The target is the omega subunit of DNA-directed RNA polymerase from Shewanella frigidimarina.

Target sequence: MARVTVEDAVNKIGNRFDMILVAARRARQIAVQGKEPMVDEMNDKPTVVALREIELGLVTSNTLDADERQTVREREAAEIAAVAAIAEGRVL

Starting minibinder sequence: DDDDDDDEDYIEEIIELFILISEAFEEAGDNGEDLRYIREALKEIIKFAISFIKDEDYLEELKKIYDELENDDDFDNLEIYIEKFEDFLKKILQ

Structure prediction before any mutation:
């Protein structure tokens, strides 16, 4: 079951080395960062969910990079807002 | 709640990802581009392990492996870090 899923994900991406990195990044997003799965979890582990998302073309290096850029933008915006709040005396 | 049931245990996830990395490393040969993907994937699963492991001694060991890997540009040494992480996993599974 799991071995078949890996082969399908590799075939979709076309590069097993890239697939492994994508799977590791996505599994961590789901498990640690609380990102919503794009497929029915079916009580599966984050690694299996990630492999299914890759097989279906829902997750790629590009989608992961875009998510990371958005996270960085949100953090930077929060820093700017925090500095502005301090300057205006609105810090709790 | 400090019980094991309170924190999700992702050791099986780490092991599955590590097996994939280890198998890929055997196939990569001297291809620097493939080795770079493997190095980055190993860094990701070490960060993943760090995020949920609570034991202070295990955390210190993981952070040391991560720091050494991060600061080592020589892909000839990549096998050393793979073996260190494998030894770490064996220790946890006992």
């Amino acid at each position: 079951m799991a071995r078949v899923t890996v082969e399908d994900a590799v075939n979709k991406i076309g590069n097993r080395f890239d697939m492994i990195l994508v799977a590791a990044r996505r599994a961590r997003q789901i498990a640690v960062q609380g990102k919503e799965p794009m497929v029915d979890e079916m009580n599966d582990k984050p690694t299996v969910v990630a492999l299914r998302e890759i097989e279906l073309g829902l997750v790629t290096s590009n989608t992961l990079d875009a998510d990371e850029r958005q996270t960085v933008r949100e953090r930077e915006a929060a820093e700017i807002a925090a500095v502005a709040a301090i300057a205006e005396g609105r810090v709790l | 709640d400090d019980d094991d049931d309170d924190d999700e245990d992702y050791i099986e996830e780490i092991i599955e990802l590590f097996i994939l990395i280890s198998e890929a490393f055997e196939e990569a040969g001297d291809n620097g581009e493939d080795l770079r993907y493997i190095r980055e994937a190993l860094k990701e699963i070490i960060k993943f392990a760090i995020s949920f492991i609570k034991d202070e001694d295990y955390l210190e060991e993981l952070k040391k492996i991560y720091d050494e890997l991060e600061n080592d540009d020589d892909f000839d040494n990549l096998e050393i870090y793979i073996e260190k992480f494998e030894d770490f996993l064996k220790k946890i599974l006992q």

All structures and changes in binding described here were predicted by a computational model, not measured.

## Mutant 1: Y37K and F48M

The binding outlook for Y37K with F48M was likely positive. In binder helix 2, Y37 had rested against target F17, D18 and L21. Lysine kept that footprint and added a salt bridge to D18, a natural fit for a long, greasy stem with a positive tip. Further along the helix, M48 retained target A27 and R28 but gave up the phenylalanine's contacts with A31 and V32. Binder A41 also gained target I20, and binder E44 gained target A24. The salt bridge plausibly helped, though neither change was tested alone. This mutant became the incumbent.

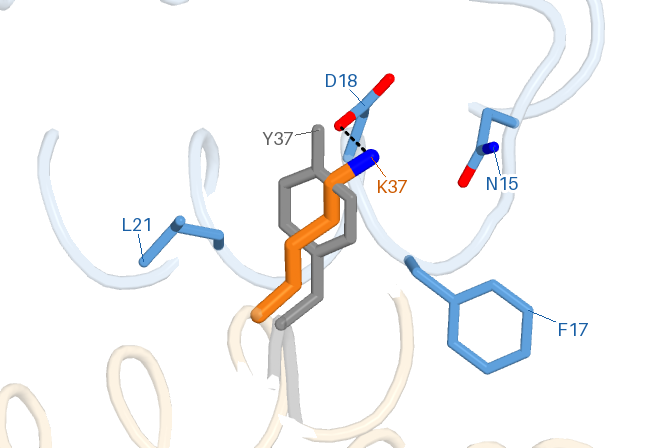
Y37K beside target F17, D18 and L21, with the old side chain gray, the new one orange and target residues blue. The close-ups each come from a single predicted structure, whose polar contacts are dashed; the text follows the consensus of the predictions, so the two can differ.

## Mutant 2: E16D and D34N

The computed verdict on the E16D, D34N variant was a roughly equivalent binder. E16, in binder helix 1, had no stable partner, while the shorter aspartate formed a salt bridge with target K45. In helix 2, N34 lay against target F17 just as D34 had. An extra ion pair need not help, perhaps because water competes for exposed charges. The incumbent stayed.

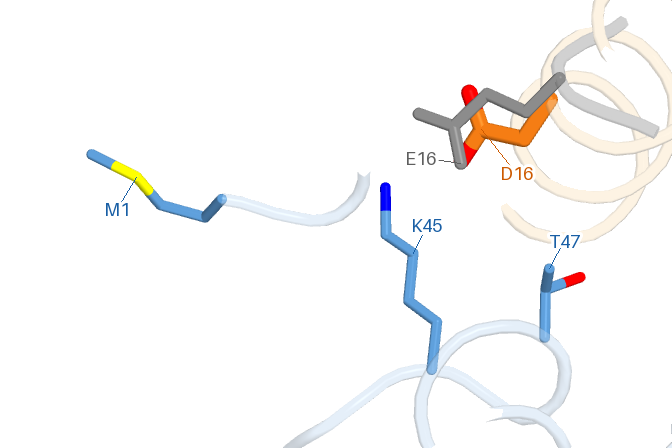
E16D with target K45 and T47.

## Mutant 3: A28W and E44D

For A28W with E44D, predicted binding was far lower. Binder A28, in helix 1, had sat against target F17. Binder E44, in helix 2, had lain across target A24 and R25 and paired with R28. The mutant could not be placed reliably, so its contacts were unknown. Tryptophan may have crowded a spot sized for alanine, and the shorter acid may have fitted less well. Both changes were dropped.

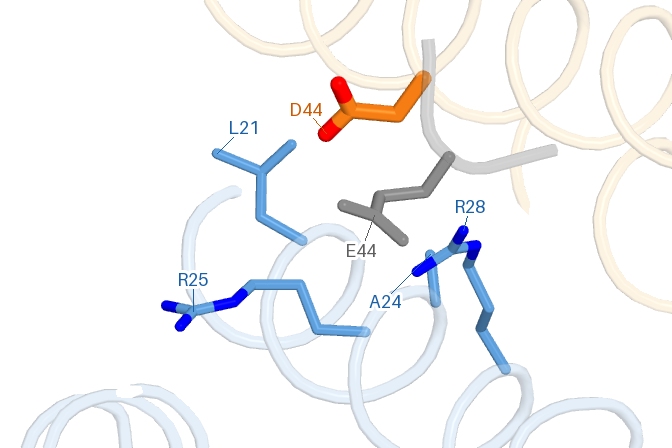
E44D with target A24, R25 and R28.

## Mutant 4: A28H and K47N

A28H with K47N had a likely negative binding outlook. Binder H28 still met target F17. In helix 2, N47 kept the lysine's contact with target R28 while removing a positive charge from beside it. That relief might have seemed useful, so the contacts did not explain the decline. Histidine's bulk or asparagine's weak preference for helices could have contributed. The incumbent was retained.

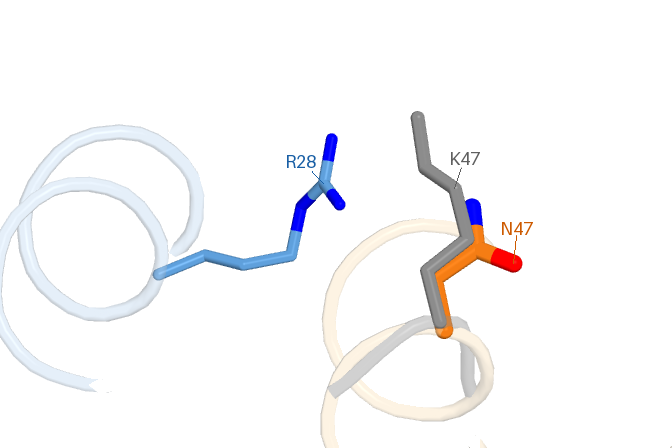
K47N beside target R28.

## Mutant 5: K37Q and K47R

On K37Q with K47R, the model's verdict was a severely impaired binder. Binder Q37 still touched target F17 and D18, but lost L21 and, being neutral, the salt bridge. Binder R47, like the lysine, held a positive charge against target R28. Elsewhere, binder E12 lost its ion pair with target K45. The result suggested a role for the charge at 37, without isolating it. Neither change was kept.

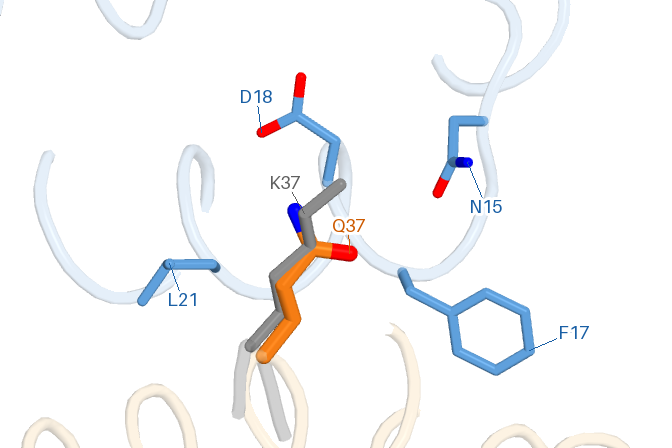
K37Q with target F17, D18 and L21.

## Mutant 6: L20R and E23H

With L20R and E23H, binding was expected to be much weaker. Binder L20, in helix 1, had nestled against target V6 and I20, whereas arginine retained only V6. Binder E23 had merely grazed target R16, and histidine found no lasting partner. Putting a charge on a hydrophobic patch was a plausible cost, although removing an acid near R16 could also have mattered. The incumbent stood.

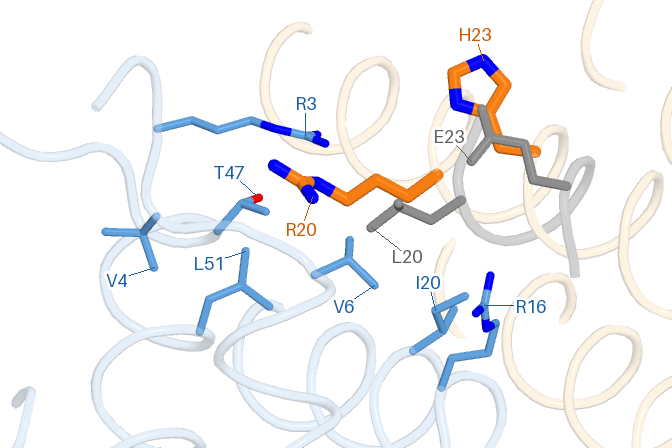
L20R and E23H with target V6, R16 and I20.

## Mutant 7: K37E and K47E

The binding outlook for K37E with K47E was likely strongly negative. No trustworthy arrangement of the complex emerged. Judging from the old contacts, the two charge reversals should have pulled in opposite directions: binder E47 could attract target R28, while binder E37 would repel its former partner, target D18. Any benefit at 47 was apparently outweighed, and both changes were discarded.

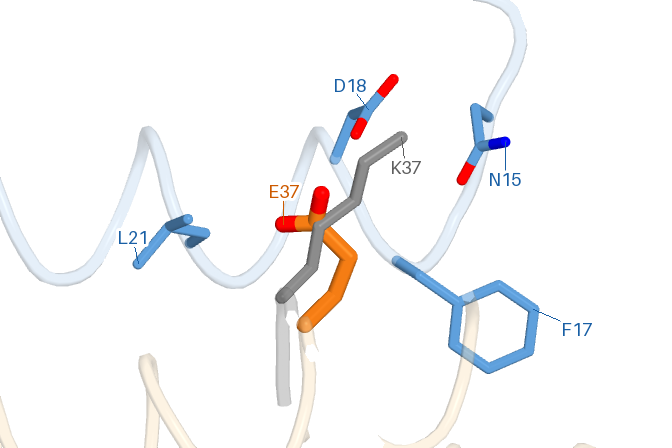
K37E with target F17, D18 and L21.

## Mutant 8: E40S and E44D

The E40S, E44D variant was predicted to be a badly impaired binder. In binder helix 2, E40 had leaned on target L21, which the small serine only brushed. Neighboring A41 lost L21 too. Binder D44 preserved the contacts with target A24 and R25 and the salt bridge to R28. Glutamate offers a carbon stem as well as a charge, and shortening both residues may have left this face of the target poorly covered. The incumbent remained.

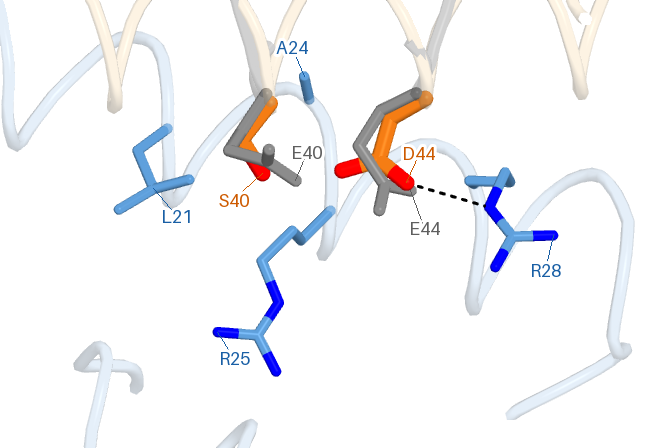
E40S and E44D with target L21, A24, R25 and R28.

## Mutant 9: E13F and K37N

For E13F with K37N, modelled binding fell sharply. E13, in binder helix 1, had lain along target K45, P46 and T47, hydrogen bonding to T47, including its backbone. Phenylalanine touched target T47 and L51 but could not make those bonds. Binder N37 kept only target F17, losing L21 and the D18 salt bridge.

The binder also shifted. Its Y10 gained target P46 and T47, and its E16 gained V6, while its L17 left target A24 and T47 and its A28 left F17. Removing polar anchors from both helices probably let it slide. The mutant was set aside.

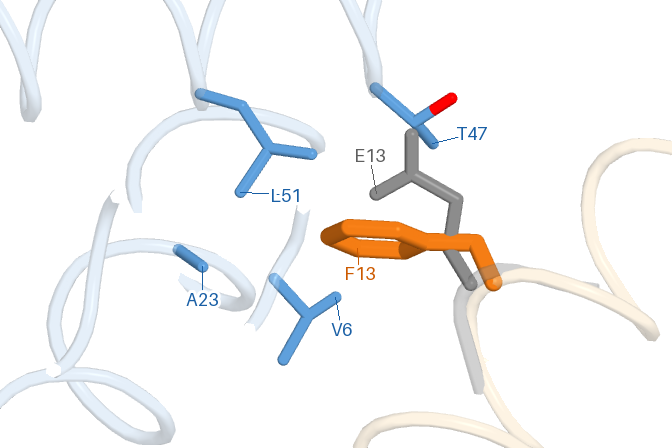
E13F with target T47 and L51, the old binder laid onto the new pose.

## Mutant 10: D34N and I45V

D34N with I45V had a likely neutral binding outlook. Binder N34 again kept target F17. In helix 2, I45 and the smaller valine both only skimmed target A24, so there was little to lose. Binder E13 slipped from target K45 without evident cost. The incumbent was unchanged.

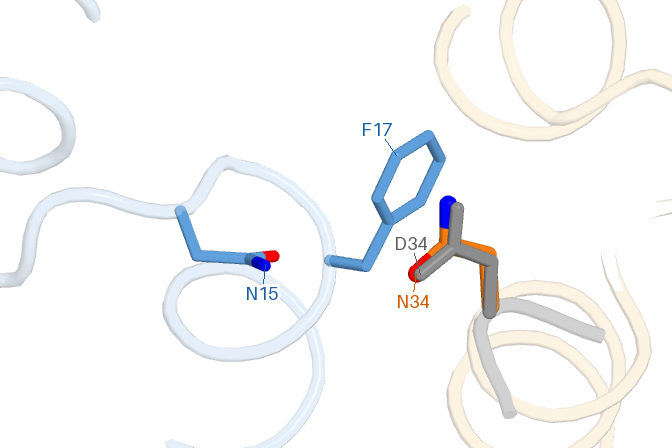
D34N with target N15 and F17.

## Mutant 11: L17A and E23Q

The computed verdict on L17A with E23Q was a greatly impaired binder. L17, in binder helix 1, had filled the space against target A24 and T47, whereas alanine scarcely reached T47. Binder Q23 lost the faint contact with target R16, and binder I45 settled onto target A24. A gap left by the leucine seemed the likelier cause, though the acid at 23 was removed here too, as in mutant 6. Neither change was adopted.

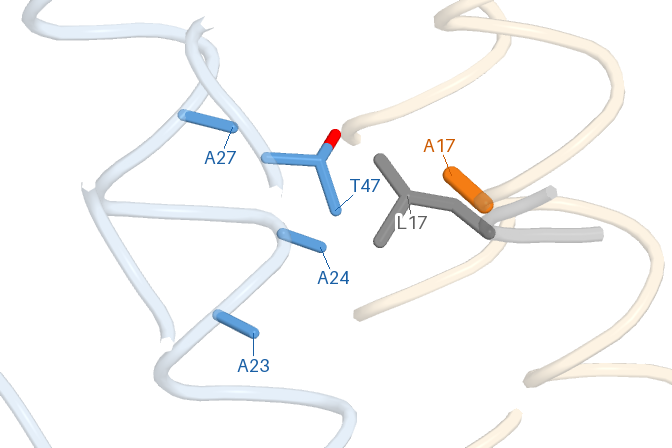
L17A with target A23, A24 and T47.

## Mutant 12: E13I and E44L

For E13I with E44L, predicted binding was much lower. Binder I13 touched only target P46, with no hydrogen bonds to T47. Binder L44 kept target A24 and R25 but could not pair with R28. Binder L20 and I21 also lost target I20, and binder E40 lost L21. Hydrophobic side chains apparently made poor substitutes where the target offered polar partners. The incumbent held.

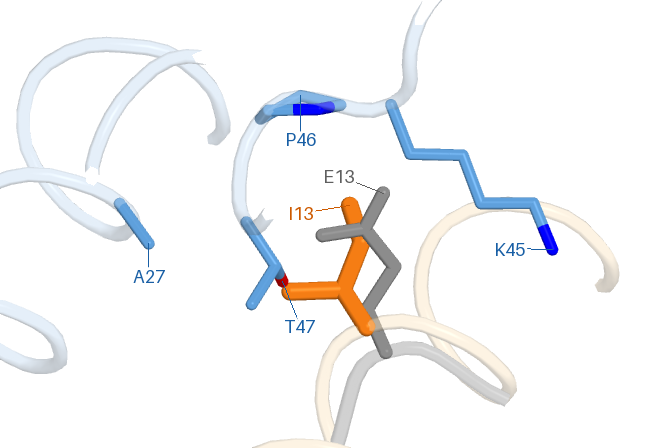
E13I with target K45, P46 and T47.

## Mutant 13: E13D and A24G

The outlook for binding with E13D and A24G was likely positive. Binder D13 gave up target K45 but kept P46 and the hydrogen bonds to T47, which phenylalanine and isoleucine had lacked. In helix 1, binder A24 had pressed on target F17, while glycine only grazed F17 and I20.

Around them, binder E12 gained target K45, E27 gained F17, and I38 gained I20. Binder L20 and I21 lost target I20, and M48 lost A27. The smaller residues may have let the helices settle differently, but the credit could not be divided. This mutant became the incumbent.

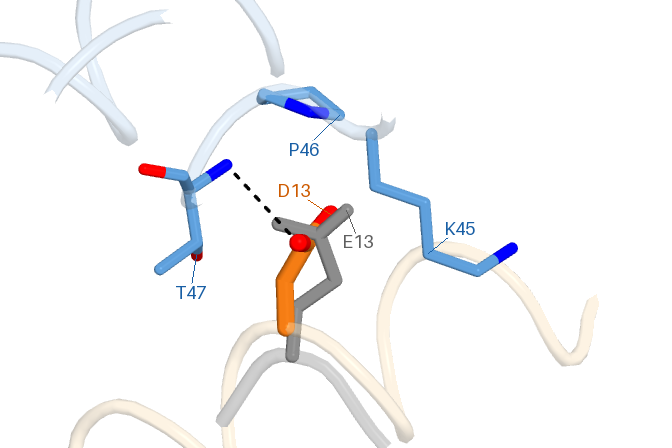
E13D with target K45, P46 and T47.

## Mutant 14: E16D and D76G

The model rated the E16D, D76G variant a roughly equivalent binder. Binder E16 had lightly touched target T47 and V48, and aspartate brushed only T47. Position 76, in binder helix 4, had no persistent target contact in either form. Binder D9 lost its salt bridge to target K45, again suggesting that individual ion pairs there counted for little. The incumbent stayed.

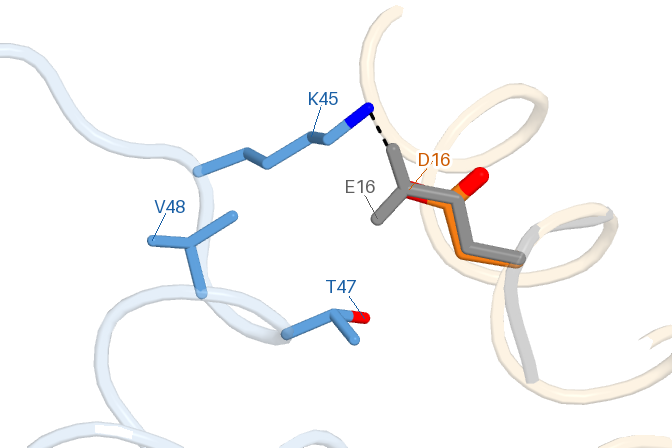
E16D with target K45, T47 and V48.

## Mutant 15: D34N and Y58D

For D34N with Y58D, predicted binding held about steady. Binder N34 once more lay against target F17, a contact that seemed not to need a charge. In binder helix 3, neither Y58 nor D58 engaged the target consistently. The changes were not carried forward.

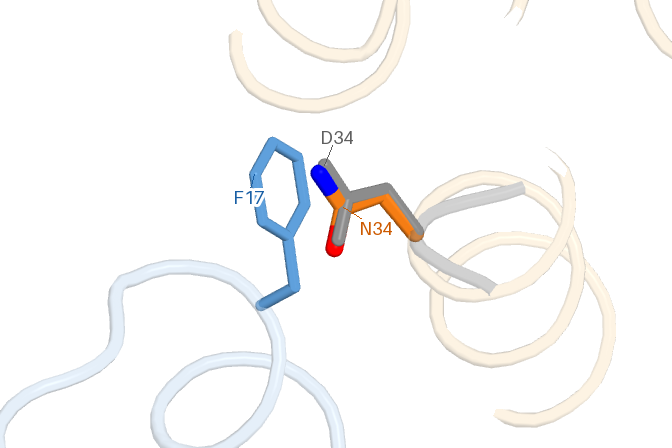
D34N beside target F17.

## Mutant 16: E44D and K47N

E44D with K47N had a likely negative binding outlook. Binder D44 retained target A24, R25 and the R28 salt bridge, while binder N47 stayed against R28 without the like charge. The contacts offered no explanation. Both replacements favor helices less than the originals, which could have played a part. The incumbent was kept.

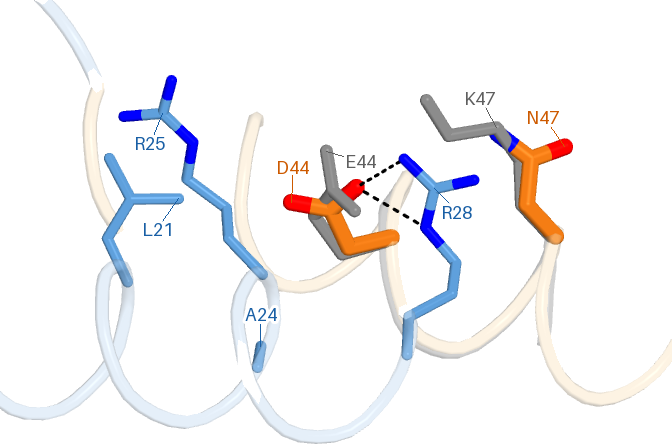
E44D and K47N with target A24, R25 and R28.

## The design and its target

The best design was mutant 13, which carried E13D, A24G, Y37K and F48M. It was predicted to bind far better than the start, with a confidently modelled interface.

Final sequence: DDDDDDDEDYIEDIIELFILISEGFEEAGDNGEDLRKIREALKEIIKMAISFIKDEDYLEELKKIYDELENDDDFDNLEIYIEKFEDFLKKILQ

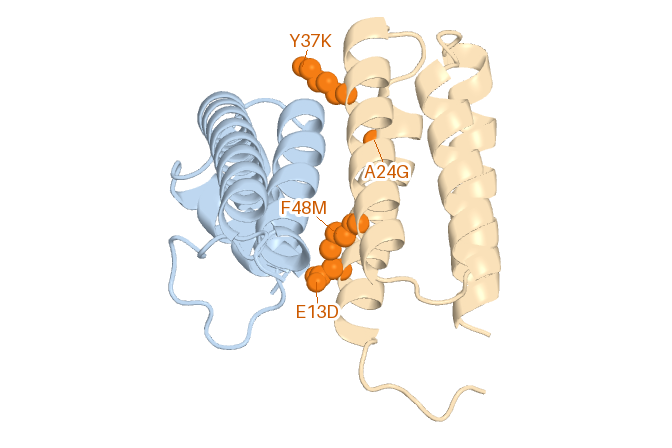
The final complex, with the target pale blue, the binder pale orange and side chains that differ from the start as orange spheres.

The predictions favored an interface carried by binder helices 1 and 2, although paired changes left each position's role an inference. In helix 1, they favored a hydrogen-bonding acid at 13 for target T47, leucine at 17 for target A23, A24 and T47, leucine at 20 for target V6, and small residues at 24 and 28 near target F17. In helix 2, they favored lysine at 37 for target D18, glutamate at 40 for target L21, and glutamate at 44 for target R28. Binder I38 and A41 covered target I20, while M48, S51 and F52 lined the stretch from target R28 to V32.

The predictions argued against hydrophobic residues at binder 13 or 44, shrinking 17, a charge at 20, bulk at 28, losing the positive charge at 37, and shortening 40 or 44. No mutant replacing binder K47 improved predicted binding, despite that lysine's closeness to target R28. The changes tried at binder 16, 34, 45, 58 and 76 made little predicted difference.